# Mutating an antibody Fv against a DUF433 domain-containing protein

Target, a DUF433 domain-containing protein from Sulfolobaceae (residues unprefixed): MEWKFNTSKAKPKPGPACLVDEIEETPKLRELFSRAGIKTGHGSPAHRIVSEVIIKVFKERKLTPREIAEKYSSVPNFQEILLEIVKEASRKGELSEDLINVSTLEELEERLG

Starting Fv (heavy chain H:, light chain L:, each numbered sequentially): VH: QVQLVQSGAEVKKPGASVKVSCKASGYNFRIYDMHWVRQAPGQGLEWMGYILPKKGDTKYNEKFRGKATMTSDTSASTAYMELSSLRSDDTAVYYCAREDIFGSALDYWGQGTTVTVSS VL: DIVMTQSPSTLSASVGDRVTITCKASQDLIYGLAWYQQKPGKAPKLLISDTDTLESGVPSRFSGSGSGTEFTLTISSLQPDDFATYFCQQDSDGSWTFGQGTKLEIK

Predicted starting complex, target first:
Amino acid sequence: MEWKFNTSKAKPKPGPACLVDEIEETPKLRELFSRAGIKTGHGSPAHRIVSEVIIKVFKERKLTPREIAEKYSSVPNFQEILLEIVKEASRKGELSEDLINVSTLEELEERLG
Amino acid sequence: QVQLVQSGAEVKKPGASVKVSCKASGYNFRIYDMHWVRQAPGQGLEWMGYILPKKGDTKYNEKFRGKATMTSDTSASTAYMELSSLRSDDTAVYYCAREDIFGSALDYWGQGTTVTVSS
Amino acid sequence: DIVMTQSPSTLSASVGDRVTITCKASQDLIYGLAWYQQKPGKAPKLLISDTDTLESGVPSRFSGSGSGTEFTLTISSLQPDDFATYFCQQDSDGSWTFGQGTKLEIK
Repeated sequence: MEWKFNTSKAKPKPGPACLVDEIEETPKLRELFSRAGIKTGHGSPAHRIVSEVIIKVFKERKLTPREIAEKYSSVPNFQEILLEIVKEASRKGELSEDLINVSTLEELEERLG
Repeated sequence: QVQLVQSGAEVKKPGASVKVSCKASGYNFRIYDMHWVRQAPGQGLEWMGYILPKKGDTKYNEKFRGKATMTSDTSASTAYMELSSLRSDDTAVYYCAREDIFGSALDYWGQGTTVTVSS
Repeated sequence: DIVMTQSPSTLSASVGDRVTITCKASQDLIYGLAWYQQKPGKAPKLLISDTDTLESGVPSRFSGSGSGTEFTLTISSLQPDDFATYFCQQDSDGSWTFGQGTKLEIK
């Protein structure tokens, strides 16, 4: 399925096939967000985080992995959340499959290099 | 402590330009979007747009495209908004405000800069 | 663009009253809503983000709720410090839109 990230003013109607929802709702990410005290579900803070990581760091390259981790430094275990988002987005074909096994922020930045 | 301090009040004639500044402290200025919001006398709040200081990337409310120009100087931790071709209906208080970490709300506001346009 | 309509425009109430301010969106919101308080001559202050998340330092008498097109701000027992203008704000369509405001006055 082709990834549909709406960066325009008019967003498509949300549904069960929304990729950000699918990534956010994986068992590992639900657990990580829960431990961090971050609400999940469509339109939630977790949904915004997943969307921002994919769009600003990978699609638009506005922030580096280190910079988005600095922005979210008050979120417990954010580096693990970030790496899991990247892994799941890669598994679903939205990011390079080379990223599936990246385990550190440094390794992620090397691969994006 | 996050703090946004804006430049002082301005009185301008129609046709002039004005550049309002917003100096940020207490956080990494480069990586949080900075918004501009105006409030005409006795009126509500109107979103004008935002800038990401690191890249200079902007998004404007279409109403202000061509009227407002947002820039930043990361070495000075300062955002700017310039209004061109001022008219009397540009008279307002102009606020800078920082986007929160989730991109959902404006968590810190400057004190506002009153711009008065009169002949 | 999504239009946010607040009601009432002006609300008169007494200290101790329970008050509710409503924002209605012209279409379903994908994201939550924020609420701001503004006193004369001052900048707005964020009270609530993401519909119901109380900002640090905001008294617990403030609460938010809603989904889709209808959202409410509730003050459970009005205090003298609460007389102000309140604004809602959405960003679900990539534009940031404020409601027109609700002025809360002493009866």

All structures and outcomes below were computed by a structure prediction model rather than measured, and real binding may differ.

## Round 1: H:I101L + L:G94S

This pair was predicted to be very harmful. In the starting design, H:I101 in CDR-H3 rested against target Y72 and made backbone hydrogen bonds to K71 and Y72, while L:G94 in CDR-L3 only grazed K9. The variant could not be placed confidently on the target. Isoleucine's branching near the backbone may have helped shape the loop, but either mutation could have been responsible.

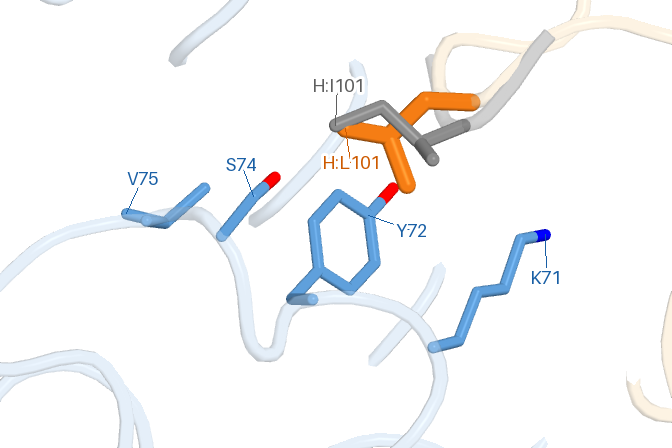
H:I101L beside target K71, Y72, S74 and V75, with the old side chain gray, the new one orange and target residues blue. Each close-up shows one of several predicted models, with close polar atoms joined by dashes; some don't hold up in repeat predictions, and the text doesn't count them.

## Round 2: H:D57H

H:D57H was predicted to be severely harmful. The CDR-H2 aspartate had lain against target K62 and formed a salt bridge with it; with histidine, no reliable complex emerged. Histidine is larger and mostly neutral, which suggests that this loop lysine needed a compact, negative partner.

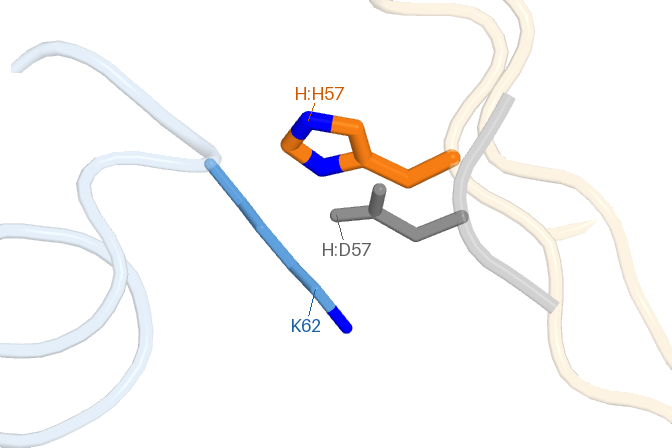
H:D57H beside target K62.

## Round 3: H:N28Y

The prediction for H:N28Y was strongly harmful. The CDR-H1 asparagine had touched and hydrogen-bonded to E70 on a target helix, whereas the tyrosine variant had no dependable placement. Tyrosine can also donate a hydrogen bond, but its hydroxyl probably lay too far out to replace this one.

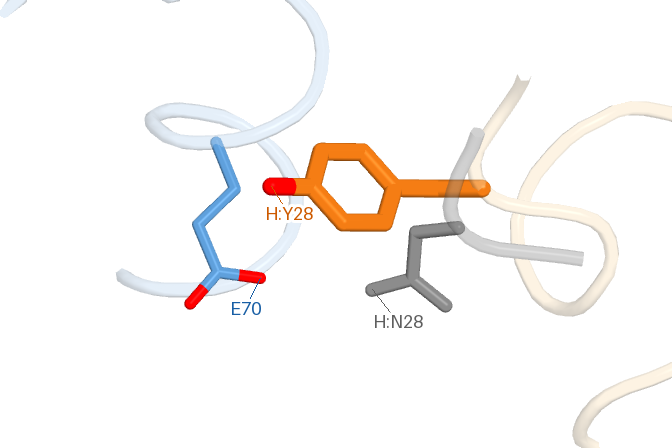
H:N28Y beside target E70.

## Round 4: L:G32D + L:D91E

Together, these mutations were predicted to be very harmful. L:G32 in CDR-L1 had brushed target G43, and L:D91 in CDR-L3 had formed a salt bridge with R48. The new complex was too uncertain to read. Glutamate kept the charge, so its extra length, or crowding from a side chain where glycine had none, may have been the problem.

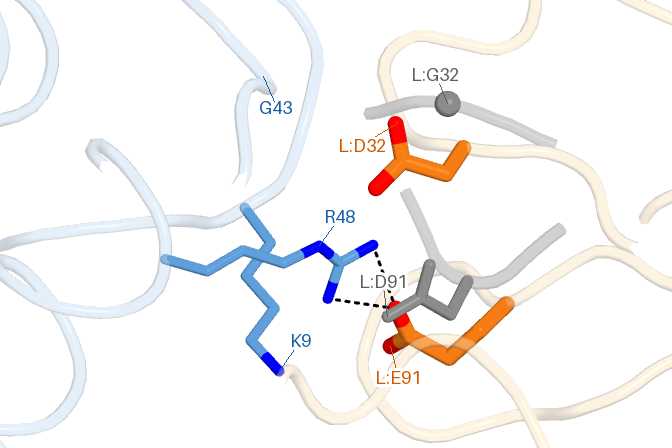
L:G32D + L:D91E near target K9, G43 and R48.

## Round 5: H:Y32G + L:Y31D

Replacing these two tyrosines was predicted to be highly harmful. H:Y32 in CDR-H1 had leaned on target K71, and L:Y31 in CDR-L1 had covered K11, G43 and R48. Without them, the Fv found no convincing position. Aromatic rings offer broad surfaces to long lysine and arginine side chains, and losing either ring could have mattered.

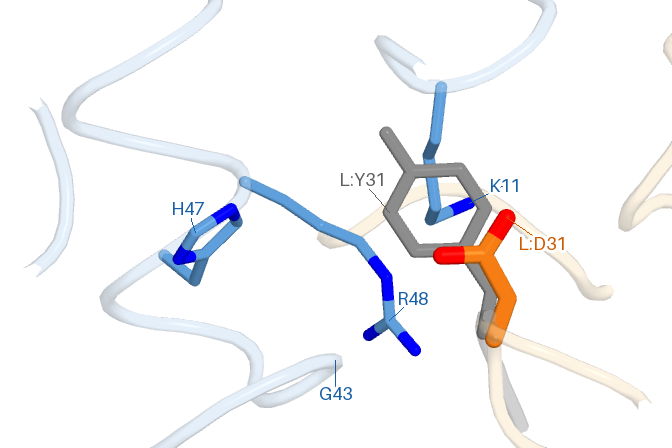
L:Y31D near target K11, G43, H47 and R48.

## Round 6: H:F102R + L:D93G

This combination came out as very harmful in the prediction. H:F102 in CDR-H3 had nestled against target P45, I49 and Y72, whereas L:D93 in CDR-L3 had no consistent contact. No trustworthy arrangement remained. Putting a charge into a hydrophobic patch seemed the likelier cause, though it was not tested alone.

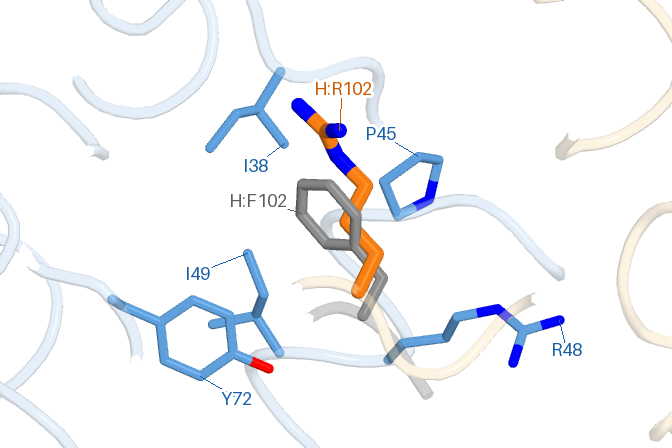
H:F102R among target I38, P45, R48, I49 and Y72.

## Round 7: H:D57N + H:K59A

These CDR-H2 mutations were predicted to be severely harmful. H:D57 had paired with target K62, H:K59 had no lasting partner, and the variant could not be docked with confidence. Asparagine keeps roughly the shape of aspartate without its charge. Read alongside round 2, this pointed to the salt bridge, although H:K59A may have contributed.

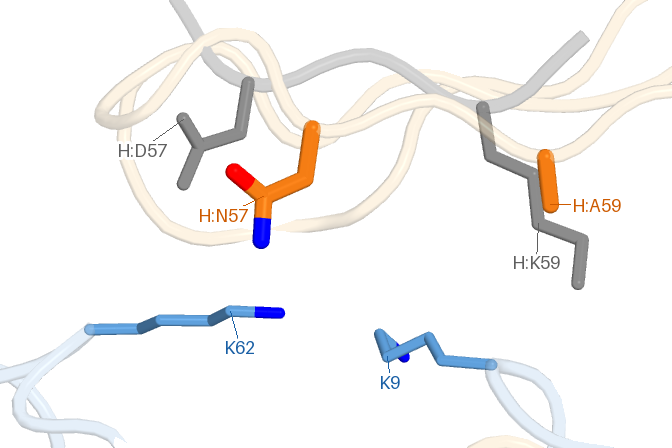
H:D57N + H:K59A near target K9 and K62.

## Round 8: L:Y31I

On its own, L:Y31I was predicted to be very harmful, so the starting design remained the current lead. The tyrosine's contacts with target K11, G43 and R48 gave way to an ill-defined complex. A hydrophobic side chain was apparently not enough here; the flat ring, its reach or its hydroxyl probably mattered.

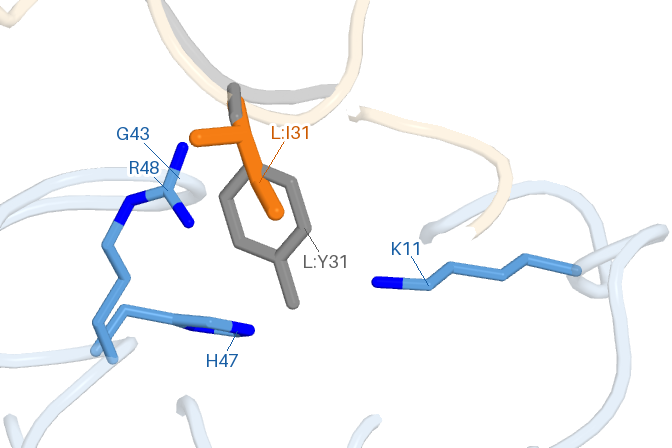
L:Y31I, laid onto the earlier design's pose, near target K11, G43, H47 and R48.

## Round 9: H:R30K + H:G103R

This pair was predicted to be helpful and became the current lead. In CDR-H1, H:K30 kept the salt bridge that arginine had made with target E67. In CDR-H3, H:R103 retained the backbone hydrogen bond to R48 and added packing against E52, although it came near the positive K56. Reaching the acidic E52 plausibly outweighed that repulsion, but the two mutations were not separated.

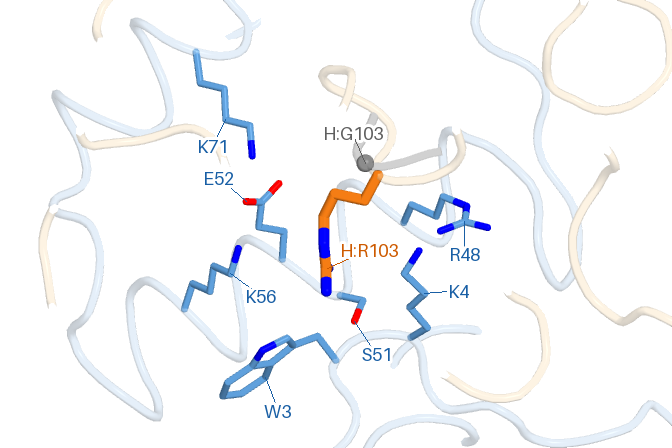
H:G103R near target R48, E52, K56 and K71.

## Round 10: H:R103D

Reversing this charge was predicted to be harmful, and the current lead kept its arginine. Aspartate preserved the backbone bond to target R48 and formed salt bridges with K56 and K71, while H:I101 gained a backbone hydrogen bond to K71. However, the packing against E52 was replaced by a close approach of two negative charges. That exchange seems to have cost more than the new bonds returned.

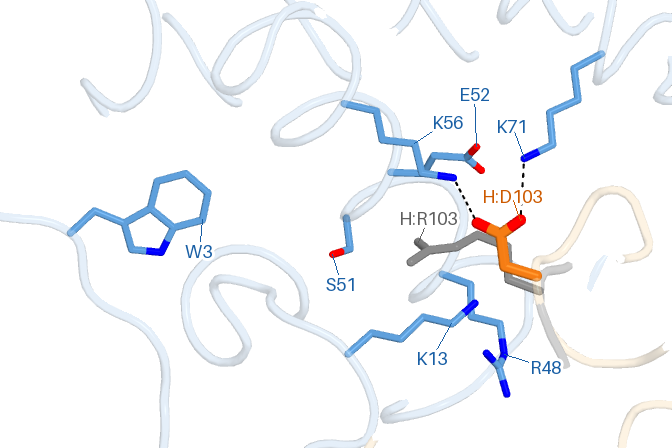
H:R103D near target R48, E52, K56 and K71.

## Round 11: H:K54E + H:F102S

The model predicted this pair to be very harmful. H:K54 in CDR-H2 had hydrogen-bonded to the backbone of target K62 and formed a salt bridge with E67. In the current lead, H:F102 lay against I38, P45 and I49, with a backbone bond to R48. The variant had no well-defined position. Both mutations were plausible causes, since glutamate would repel E67 and serine would leave the hydrophobic patch uncovered.

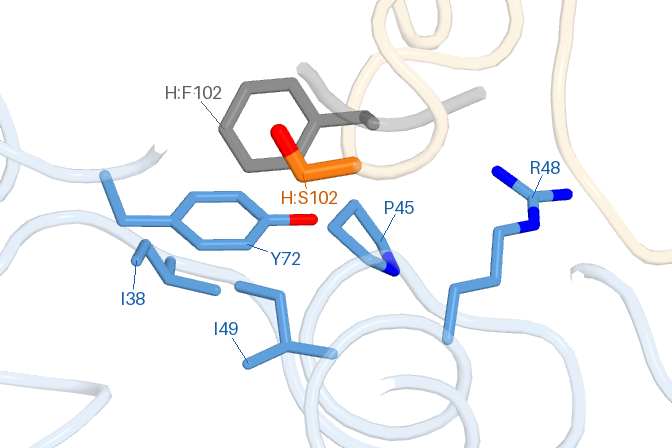
H:F102S among target I38, P45, R48, I49 and Y72.

## Round 12: H:K54H + H:D57I

A strongly harmful effect was predicted for these two CDR-H2 mutations. The original residues had made salt bridges with target E67 and K62, respectively, and no credible complex formed after the change. Neither replacement normally carries a full charge, so the loop probably lost its electrostatic match to the target.

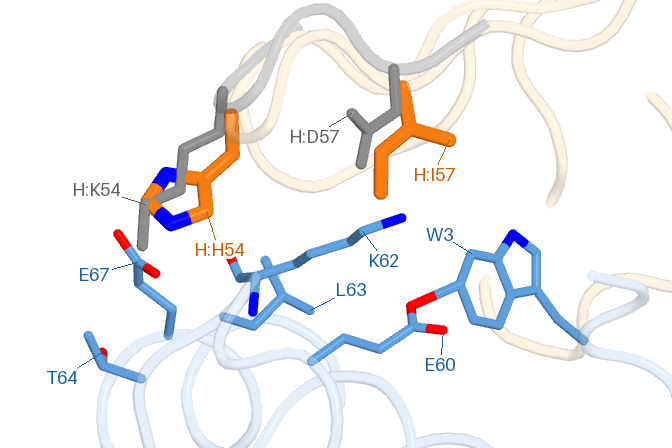
H:K54H + H:D57I, laid onto the earlier design's pose, near target K62, L63, T64 and E67.

## Round 13: H:Y32F + L:W96F

These aromatic swaps were predicted to be helpful, and both joined the current lead. H:F32 rested on target K71 just as tyrosine had, suggesting that the hydroxyl was dispensable. Neither L:W96 nor L:F96, in CDR-L3, touched the target consistently. The contacts did not explain the gain or show which mutation supplied it.

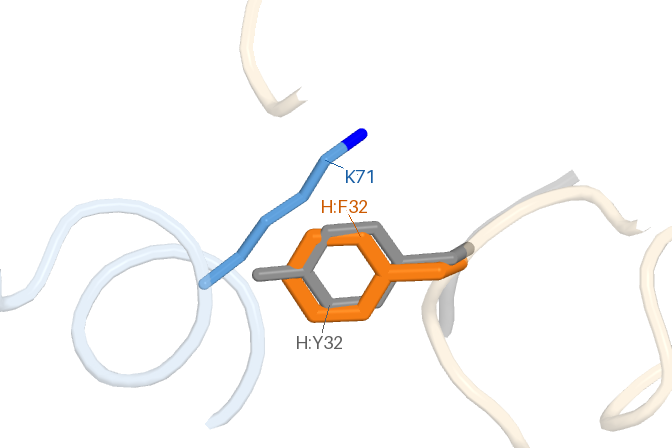
H:Y32F beside target K71.

## Round 14: H:L52I + H:R103Q

This variant was predicted to be harmful and was dropped. In CDR-H2, H:I52 only skimmed target K62, as leucine had. H:Q103 kept the backbone bond to R48 and the packing against E52, and gained a hydrogen bond to K56. However, the salt bridge that H:R103 now made with E52 disappeared, and H:F102 lost contact with I38. As in round 10, arginine appeared to suit E52 better, though H:L52I could have shared the blame.

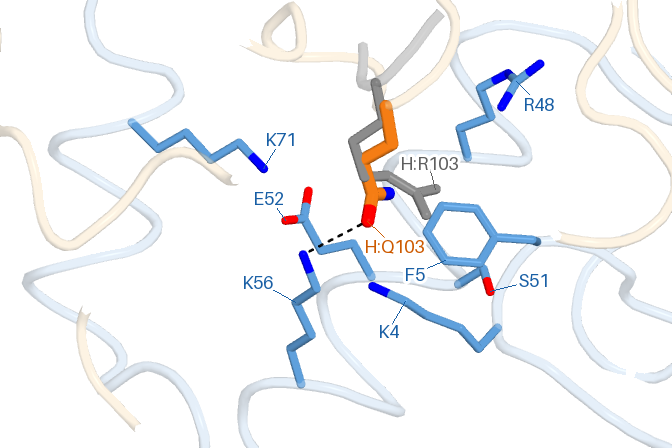
H:R103Q near target R48, E52, K56 and K71.

## Round 15: H:D33N + L:D50G

Removing these two negative charges was predicted to be very harmful. H:D33 in CDR-H1, initially salt-bridged to target K56, hardly reached it in the current lead. L:D50 in CDR-L2 held K39 through a salt bridge and a backbone hydrogen bond, and also lay against P45. The variant's placement was unresolved. The richer contacts of L:D50 made its loss the stronger suspect.

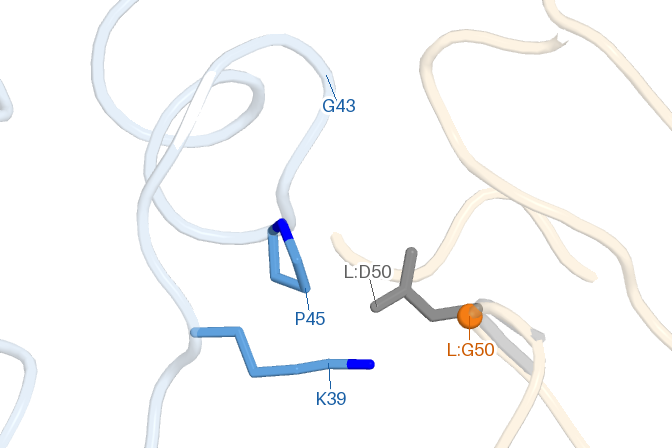
L:D50G, laid onto the earlier design's pose, near target K39, G43 and P45.

## Round 16: H:F32W + H:K54N

The predicted effect of this pair was severely harmful. H:W32 still met target K71, and H:N54 kept the hydrogen bond to the K62 backbone, but the packing and salt bridge with E67 were gone. The Fv also shifted. H:D57 gained packing against K62, while H:I101 lost its packing against K71, H:R103 its salt bridge with E52, and L:D50 its backbone bond to K39. The missing charge, the bulkier ring or both may have unsettled these other contacts.

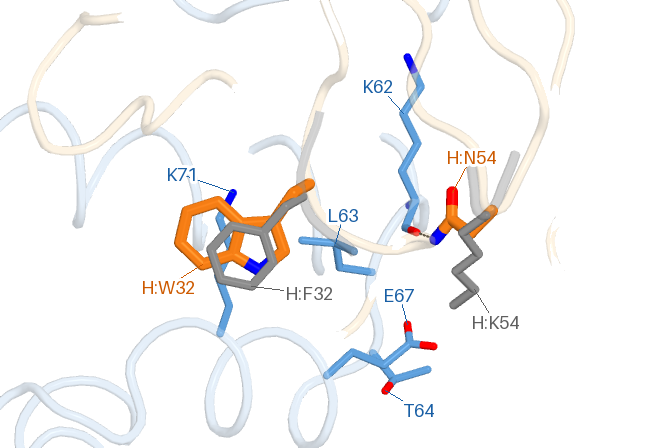
H:F32W + H:K54N near target K62, L63, T64, E67 and K71.

## Round 17: H:F32I + H:F102L

Exchanging both rings for aliphatic side chains was predicted to be highly harmful. H:I32 kept only a glancing contact with target K71. H:L102 still touched I49 and Y72 and reached V75, but let go of I38 and P45. Also lost were the H:R103 salt bridge with E52, the H:S104 packing against R48 and the L:D50 backbone bond to K39. The smaller side chains probably could not span the surfaces that phenylalanine had covered.

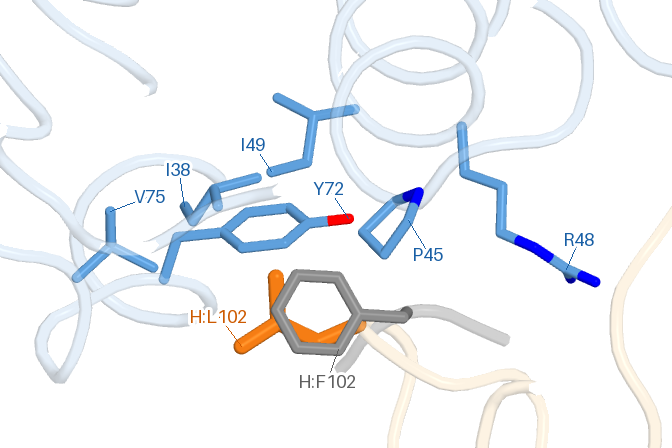
H:F102L among target I38, P45, I49, Y72 and V75.

## Round 18: H:L52F

H:L52F was predicted to be helpful and was carried forward. Where leucine had scarcely reached target K62, phenylalanine settled against both K62 and L63. As the only mutation, it accounted for the gain, probably because the larger ring filled space beside the lysine's aliphatic stem and the neighboring leucine.

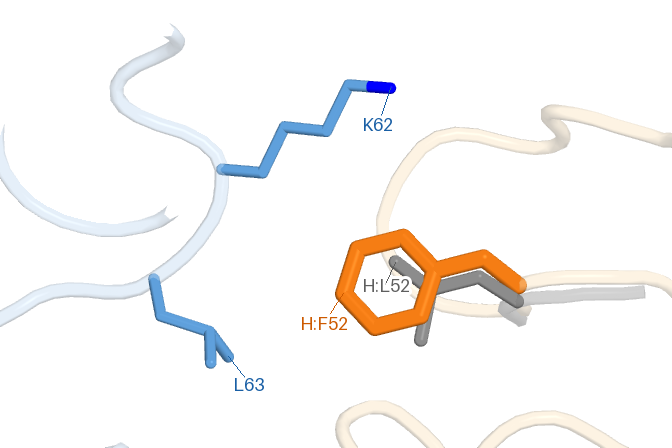
H:L52F beside target K62 and L63.

## The final design: H:R30K + H:Y32F + H:L52F + H:G103R + L:W96F

The best design combined the mutations of rounds 9, 13 and 18. It was predicted to be far better than the start, with a confidently modelled interface.

Final Fv: VH: QVQLVQSGAEVKKPGASVKVSCKASGYNFKIFDMHWVRQAPGQGLEWMGYIFPKKGDTKYNEKFRGKATMTSDTSASTAYMELSSLRSDDTAVYYCAREDIFRSALDYWGQGTTVTVSS VL: DIVMTQSPSTLSASVGDRVTITCKASQDLIYGLAWYQQKPGKAPKLLISDTDTLESGVPSRFSGSGSGTEFTLTISSLQPDDFATYFCQQDSDGSFTFGQGTKLEIK

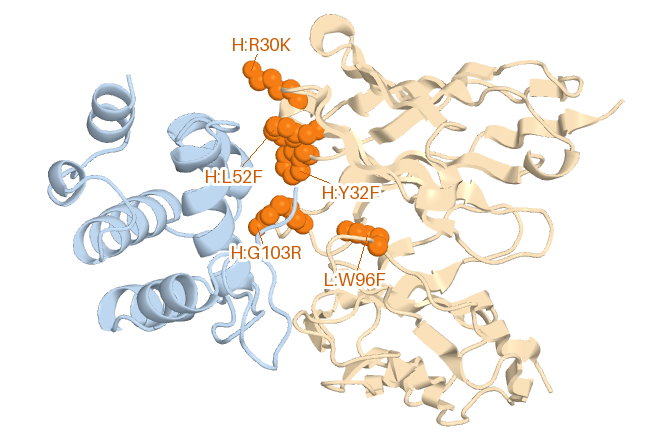
The whole final complex, with the target pale blue, the binder pale orange and the side chains that differ from the start as orange spheres.

## What this target wants from a binder

The predictions favored opposite charges facing the target's charged residues: H:D57 at K62, H:K30 and H:K54 at E67, L:D50 and L:D52 at K39, and L:D91 at R48. Beside E52, H:R103 was preferred to aspartate despite nearby lysines, so more salt bridges did not guarantee a better design.

They also favored aromatic rings for packing: H:F102 on the patch formed by I38, P45, I49 and Y72, H:F32 on K71, H:F52 on K62 and L63, and L:Y31 on G43 and R48. The small, polar H:N28 suited E70, and H:I101 supplied packing and backbone bonds at K71 and Y72.

The predictions argued against removing or reversing the paired charges, replacing the interface rings with aliphatic, small or charged side chains, and putting a bulky residue in place of H:N28. Single mutations supported these preferences at H:N28, H:F52, H:D57, H:R103 and L:Y31; the others were inferred from paired mutations or contacts alone and were less certain.